Side-chain choices for a minibinder against a Eubacteriales acyl-CoA thioesterase

One phenylalanine stood out on this acyl-CoA thioesterase from Eubacteriales: it sat on an exposed strand, offering its ring for packing and its backbone for hydrogen bonding. All binding effects below were estimated from computed structures, and none was tested experimentally.

Target sequence: METINERDMAFSRIESSVRMQPVHGNPQGTVHGGELIKFMEDTAGIAAMKHAGGNVVAARVDELVFHKPINIGSIVTFIAQVAYAGSTSMQVILTVVVHDLNNFEKSETALTAFFTMVHLDNNGRPKKIPTLKFNTDIESELYALGEKKYNENKNKPNTY

Starting 64-residue minibinder: MTPLQKRKARLEAKLDDFYQGGPTVKLTDEESRLFFFMLRMGKEGKTFEEVAKEYLKYLKENAQ

Structure prediction before any mutation:
Amino acid sequence: METINERDMAFSRIESSVRMQPVHGNPQGTVHGGELIKFMEDTAGIAAMKHAGGNVVAARVDELVFHKPINIGSIVTFIAQVAYAGSTSMQVILTVVVHDLNNFEKSETALTAFFTMVHLDNNGRPKKIPTLKFNTDIESELYALGEKKYNENKNKPNTY
Amino acid sequence: MTPLQKRKARLEAKLDDFYQGGPTVKLTDEESRLFFFMLRMGKEGKTFEEVAKEYLKYLKENAQ
């Protein structure tokens, strides 16, 4: 039996770059937020699957921030990092950056969010995940953000 | 309008302003959850009333 008790934060970090197509846009020539969050969820899911070692689902999205509209034709990078691991759930920080087509190294943050991802067994029930190891000051800061978000969500009432 | 319909309308207005050059929009956690759920269910061609019922069911089933 292979049991993974712990995984490095760096192991699950995912970057995915996409060129935004006209089909993703609105009449003003910007990308619909809904299309962006679909790409964000997919990227967050891959990061969470790498950490958990198996199937995951997105349970919720929190603190969605729209910093800058994204134009059709832009190259966009979706960056996902598992920042906190509970017993069966993970807080994944999602950052979306837009690149300058004439200077790819220049980028601006367009969207950010926290995704709660849950590891599932074959019957669709929550399953235990490895603990999260972090080694750098930056990773420690990410962990603190993820832990704070986890604790806030755990104590919130479900209201509308 | 129902309370949920009012929340949806306000969220949409914030985003419309943003896409027309308005300031940064930070959604509350509740707004973010509603937006995410609407996007998942809207692609299935459901009415807002159907989406609202599914959203309530989702919250009850995923309360932890």
């Amino acid at each position: 039996m292979e049991t993974i008790n712990e995984r490095d934060m760096a192991f699950s970090r995912i970057e995915s770059s996409v060129r935004m197509q006209p089909v993703h846009g609105n009449p003003q020539g910007t990308v619909h937020g809904g299309e962006l969050i679909k790409f964000m969820e997919d990227t967050a899911g891959i990061a969470a699957m790498k950490h958990a070692g198996g199937n995951v689902v997105a349970a919720r999205v929190d603190e969605l921030v729209f910093h800058k509209p994204i134009n059709i034709g832009s190259i966009v990078t979706f960056i996902a990092q598992v920042a906190y691991a509970g017993s069966t759930s993970m807080q994944v920080i999602l950052t979306v950056v837009v690149h300058d087509l004439n200077n790819f190294e220049k980028s601006e943050t367009a969207l950010t969010a926290f995704f709660t991802m849950v590891h599932l067994d074959n019957n669709g029930r929550p399953k235990k995940i490895p603990t999260l190891k972090f080694n750098t000051d930056i990773e420690s800061e990410l962990y603190a953000l993820g832990e704070k978000k986890y604790n806030e969500n755990k104590n919130k009432p479900n209201t509308y | 309008m129902t309370p949920l319909q009012k929340r949806k309308a306000r969220l949409e207005a914030k985003l419309d302003d943003f896409y027309q050059g308005g300031p940064t929009v930070k959604l509350t956690d509740e707004e973010s959850r509603l937006f995410f759920f609407m996007l998942r269910m809207g692609k299935e061609g459901k009415t807002f009333e159907e989406v609202a019922k599914e959203y309530l069911k989702y919250l009850k089933e995923n309360a932890q």

That phenylalanine was target Phe66. The binder's first helix rested against it, the following loop paired with the backbone of target Leu64 and Phe66, and the second helix lay across that strand and the target helix bearing Ile37 and Glu41. The third helix reached target Tyr160. Each trial modified the best design so far, called the parent sequence, and was compared with it.

1. Phe35→Val and Phe36→Trp, in the binder's second helix, were predicted to be tolerated, with little net change. Trp36 gained a hydrogen bond to target Glu41 and extended its packing to target Ala59 and Arg60. Binder Phe35 had covered target Ile37, Leu64 and Phe66, whereas valine only grazed Ile37 and Leu64. Gain and loss may have cancelled, and the parent sequence stayed.

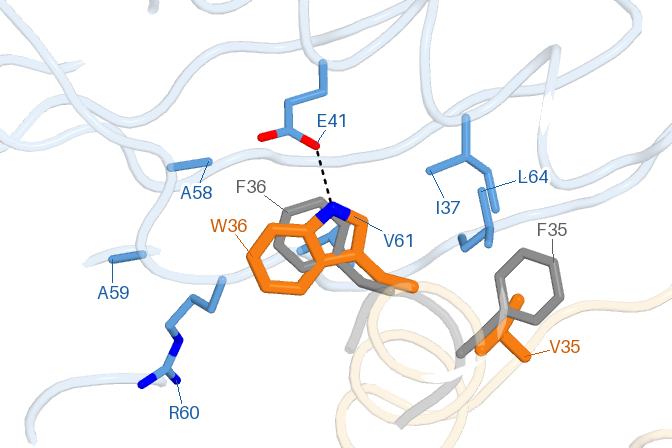
Phe35→Val and Phe36→Trp, with old side chains in gray, new ones in orange, and target residues including Ile37, Glu41 and Leu64 in blue. Each close-up shows one of several predicted models, with close polar atoms joined by dashes; the text goes by what most predictions agree on, which may be fewer bonds.

2. Phe18→Pro in the first helix and Arg40→Glu in the second were expected to reduce affinity. Binder Phe18 had lain along target Phe66 through Pro69, and binder Arg40 had formed a salt bridge with target Glu41. The variant could not be placed reliably, but helix disruption by proline and repulsion between glutamates were both plausible.

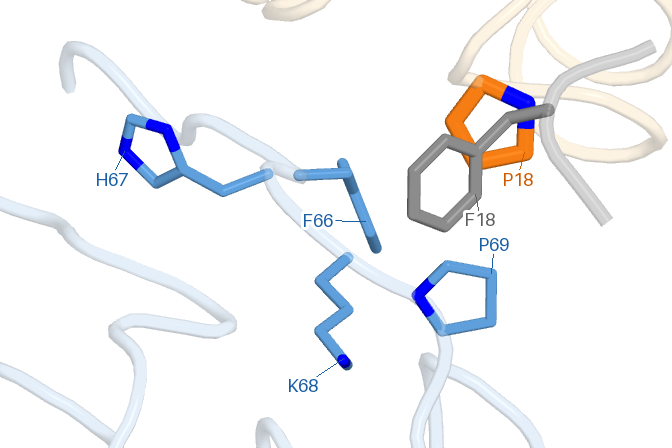
Phe18→Pro beside target Phe66 through Pro69, with the variant superimposed on the earlier design's pose.

3. Ser32→Ala with Phe35→Val, both in the second helix, gave a poorer predicted binder. Binder Ser32 had fitted against target Val61 and Asp62 and hydrogen-bonded to the backbone of target Leu64. The new binding arrangement was uncertain. Removing a hydroxyl and an aromatic ring together may have left this helix with too little support.

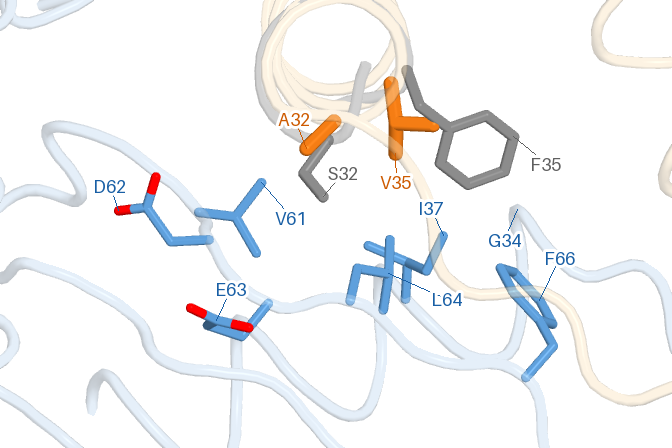
Ser32→Ala and Phe35→Val near target Ile37, Val61, Leu64 and Phe66.

4. Ser32→Arg, together with Ala63→Leu in the binder's tail, was predicted to diminish binding. No dependable complex emerged. Arginine may have been too bulky for serine's place beside the target backbone. Binder Ala63 had made no lasting target contact, although its replacement could also have mattered.

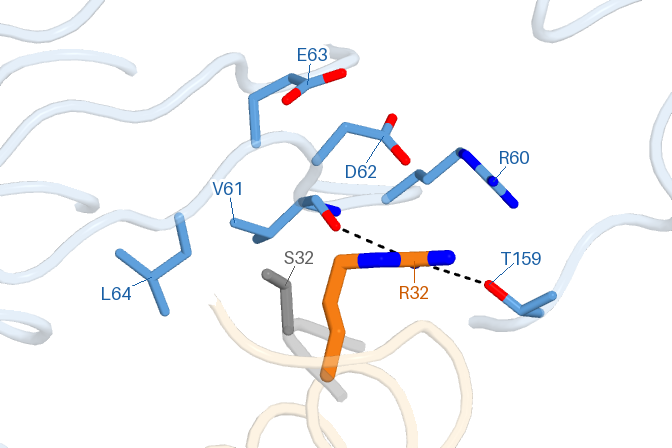
Ser32→Arg beside target Arg60 through Leu64 and Thr159.

5. Phe18→Tyr and Ala63→Met were predicted to be damaging. Tyrosine added only a hydroxyl to the ring that had lain on target Phe66 through Pro69, but burying a hydroxyl without a partner can be costly. This remained a guess, since the variant's position was unresolved and the tail had changed too.

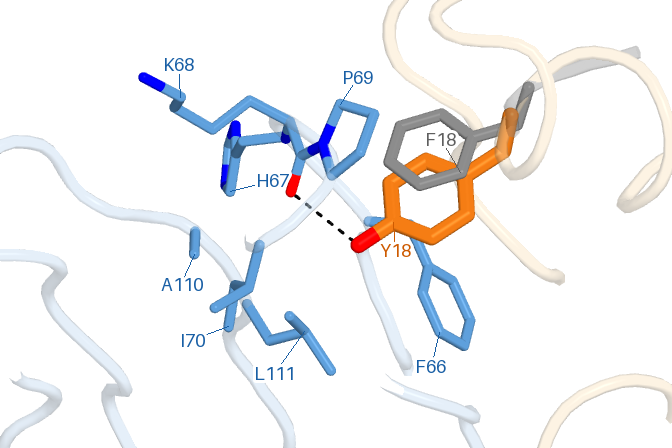
Phe18→Tyr near target Phe66 through Ile70, Ala110 and Leu111.

6. Arg40→Lys and Lys43→Arg, late in the second helix, were predicted to boost binding. Binder Lys40 kept a hydrogen bond to the backbone of target Ala58 but lost the salt bridge to target Glu41. Binder Arg43 took over that bridge and packed against target Lys38, where lysine had merely brought like charges together. Binder Phe36 also reached target Phe115. The swap seemed to position the same charges better, and both substitutions were carried forward.

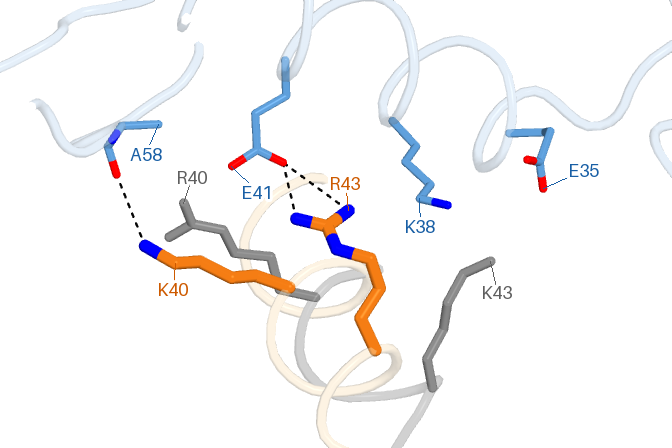
Arg40→Lys and Lys43→Arg with target Glu35, Lys38, Glu41 and Ala58.

7. With Val25→Ile in the loop and Phe35→Leu in the second helix, the design became a poorer predicted binder. Ile25 kept the backbone pairing with target Phe66 and added packing there. Leu35 held target Ile37 but exchanged target Gly33 and Leu64 for Phe66. The cost may have arisen elsewhere: binder Lys26 lost its salt bridge to target Glu63, and binder Arg33 its hydrogen bond to target Asn153.

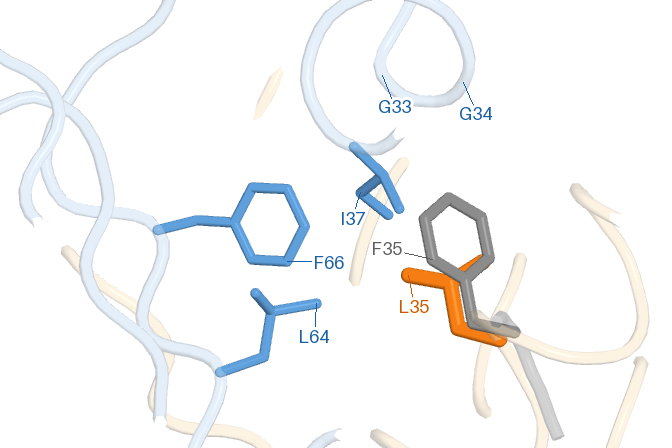
Phe35→Leu among target Gly33, Gly34, Ile37, Leu64 and Phe66.

8. Tyr19→Glu in the first helix, Val25→Ile in the loop and Arg33→Leu in the second helix were expected to reduce affinity. Binder Tyr19 had touched target Thr30 and Pro69 and hydrogen-bonded to the backbone of target Gly33, while binder Arg33 had paired with target Asp62. A shorter, charged glutamate may have suited tyrosine's niche poorly, but without a trustworthy complex the cause stayed open.

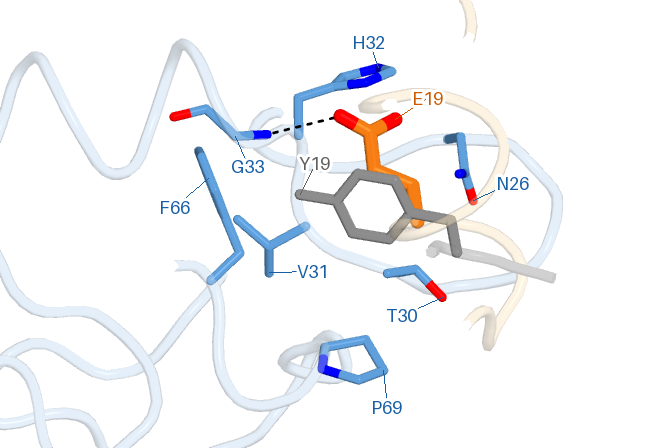
Tyr19→Glu near target Thr30, Gly33, Phe66 and Pro69.

9. Thr24→Ala in the loop, Phe35→Leu in the second helix and Tyr58→Phe in the third were expected to enhance affinity. Ala24 settled against target His67, which threonine had only brushed. Leu35 again met target Ile37 and Phe66, and binder Phe58 skimmed target Ala59. These modest shifts did not clearly explain the gain, and Leu35 had also appeared in the poorer trial 7. All three substitutions entered the parent sequence.

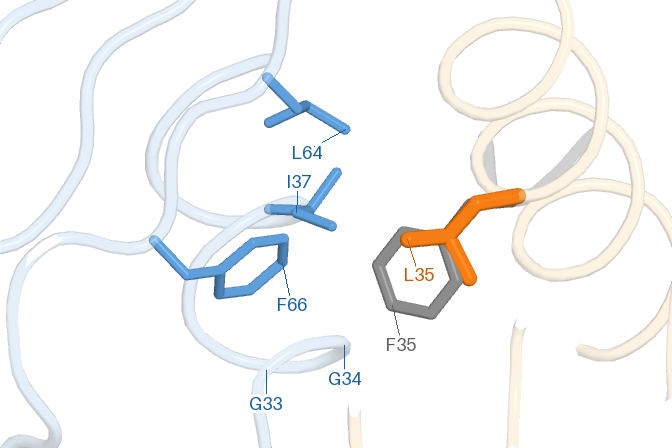
Phe35→Leu facing target Ile37, Leu64 and Phe66.

10. Leu27→Ile in the loop and Asp29→Glu early in the second helix were predicted to diminish binding sharply. Binder Leu27 had paired with the backbone of target Leu64 and nestled against it and target Phe66. Binder Asp29 had bridged to target Lys149 and Lys156 and hydrogen-bonded to the backbone of target Glu63. No reliable placement was found, but altered branching or extra length may have upset a close fit.

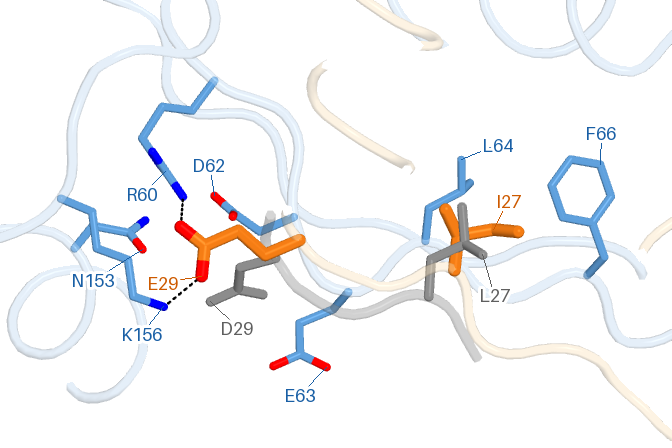
Leu27→Ile and Asp29→Glu near target Glu63, Leu64, Phe66 and Lys156.

11. Leu35→Val and Arg43→Lys, in the second helix, were predicted to be damaging. Val35 kept target Ile37 and traded target Phe66 for Leu64. Lys43 left target Lys38 and formed salt bridges with target Glu41 and Asp42. However, binder Asp29 lost its hold on target Asp62, Glu63 and Lys149, which may have outweighed the new charge pairs.

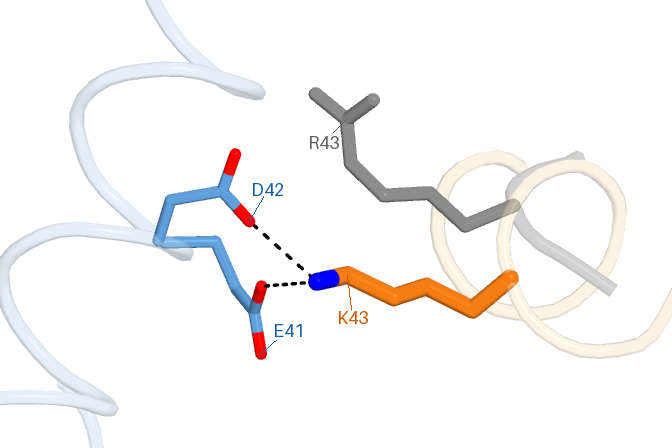
Arg43→Lys with target Glu41 and Asp42, the old binder superimposed on the new pose.

12. Arg33→Leu, Phe36→His and Glu44→Lys, all in the second helix, yielded a poorer predicted binder. Leu33 gave up arginine's links to target Val61, Asp62 and Asn153. His36 hydrogen-bonded to target Glu41 and Thr159 but lost phenylalanine's contact with target Phe115, while binder position 44 stayed off the interface. Binder Asp29 suffered the same losses as in trial 11, again suggesting that new polar contacts did not compensate.

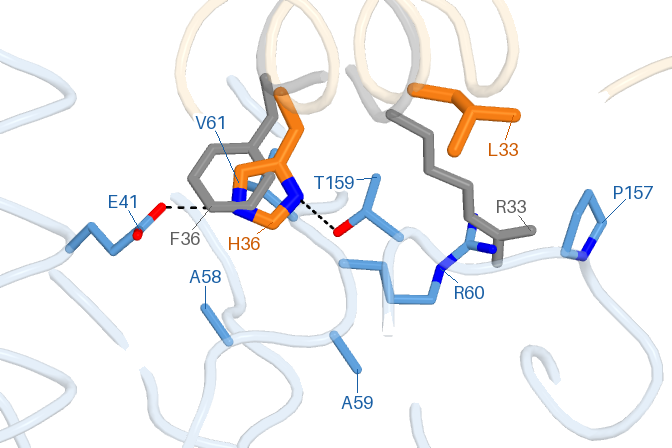
Arg33→Leu and Phe36→His near target Glu41, Ala58 through Val61, Pro157 and Thr159.

13. Phe18→Met, with Leu59→Gln in the third helix, was expected to reduce affinity greatly. The variant had no well-defined bound position. Binder Leu59 had lacked a steady target contact, so losing the flat ring against target Phe66 through Pro69 seemed the likelier cause, though glutamine could also have disturbed the binder's own packing.

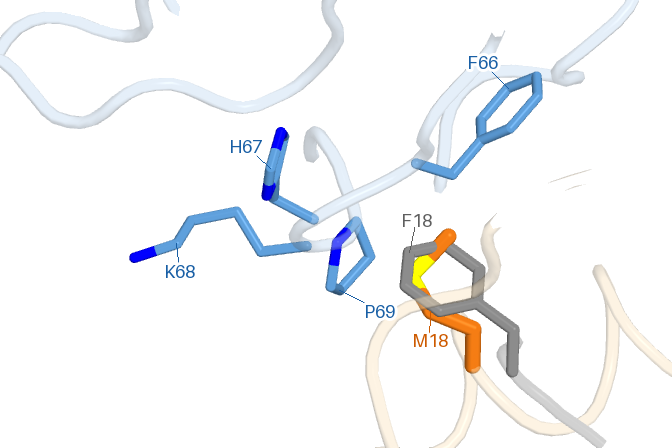
Phe18→Met beside target Phe66, His67, Lys68 and Pro69.

14. Arg33→Leu, with Lys53→Ala in the third helix, was predicted to boost binding greatly. Leu33 kept packing against target Arg60 without placing a like charge beside it, at the price of the salt bridge to target Asp62. Binder position 53 made no steady contact before or after. Elsewhere, binder Leu4 and Arg7 engaged target Tyr160, and binder Ser32 met target Val61. Relieved repulsion may have helped, but Leu33 had appeared in the poorer trials 8 and 12, so the accompanying substitutions evidently mattered. Both changes were kept.

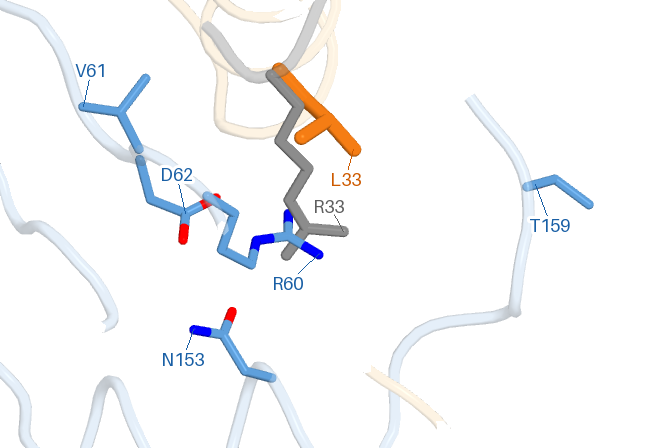
Arg33→Leu with target Arg60, Val61, Asp62, Asn153 and Thr159.

15. Asp29→Glu and Phe58→Ile made a much poorer predicted binder. Glu29 kept a salt bridge to target Lys156 and added one to target Arg60, but lost target Lys149 and the backbone of target Glu63. Binder Ser32 also lost contacts on that strand. In the parent sequence, binder Phe58 now lay against target Val57, Ala59, Val118 and Leu120, whereas isoleucine made no lasting contact. Either substitution could have driven the decline.

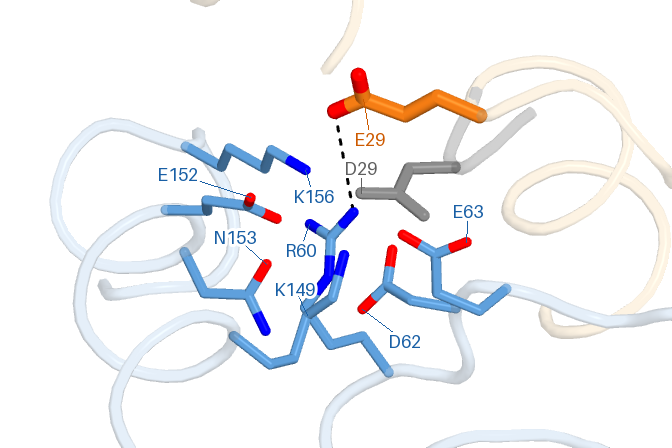
Asp29→Glu among target Arg60, Asp62, Glu63, Lys149 and Lys156.

16. Phe18→Ile and the third-helix substitution Leu56→Lys were predicted to be severely damaging. Binder Leu56 had rested on target Asn158 through Tyr160. The complex could not be modeled with confidence, but a branched residue in place of the ring and a charge in place of leucine may have weakened separate parts of the interface.

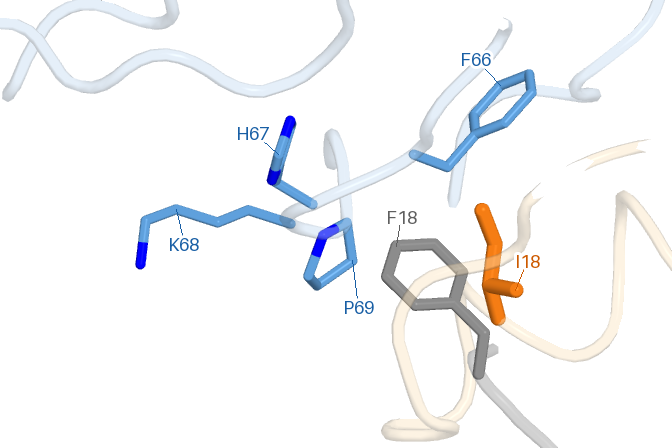
Phe18→Ile beside target Phe66 through Pro69.

The best design came from trial 14 and was a far better predicted binder than the start, with a confidently modeled interface. It carried Thr24→Ala, Arg33→Leu, Phe35→Leu, Arg40→Lys, Lys43→Arg, Lys53→Ala and Tyr58→Phe.

Final sequence: MTPLQKRKARLEAKLDDFYQGGPAVKLTDEESLLLFFMLKMGREGKTFEEVAAEYLKFLKENAQ

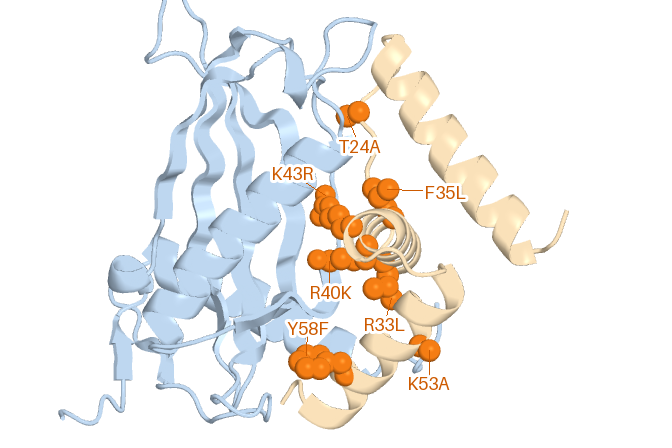
The final complex, with the target pale blue, the binder pale orange and side chains that differ from the start as orange spheres.

Overall, the predictions favored a binder whose Val25 and Leu27 paired with the backbone of target Phe66 and Leu64, with binder Phe18 covering target Phe66 through Pro69. Beside that strand they favored short polar side chains: binder Ser32 near the backbone, and binder Asp29 reaching target Lys149 and Lys156. Hydrophobic binder residues supplied much of the rest, with Leu33 on target Arg60, Leu35 on target Ile37, an aromatic at 36 over target Ala58 through Val61, Leu56 on target Tyr160 and Phe58 near target Val118 and Leu120. Binder Lys40 and Arg43 complemented target Glu41.

The predictions disfavored variants that replaced binder Phe18 or Ser32, lengthened binder Asp29, or put an acid at binder position 19 or 40. Because substitutions always came in groups, these preferences were inferences, but even conservative changes and added salt bridges tended to fare poorly when the fit along the target strand was disturbed.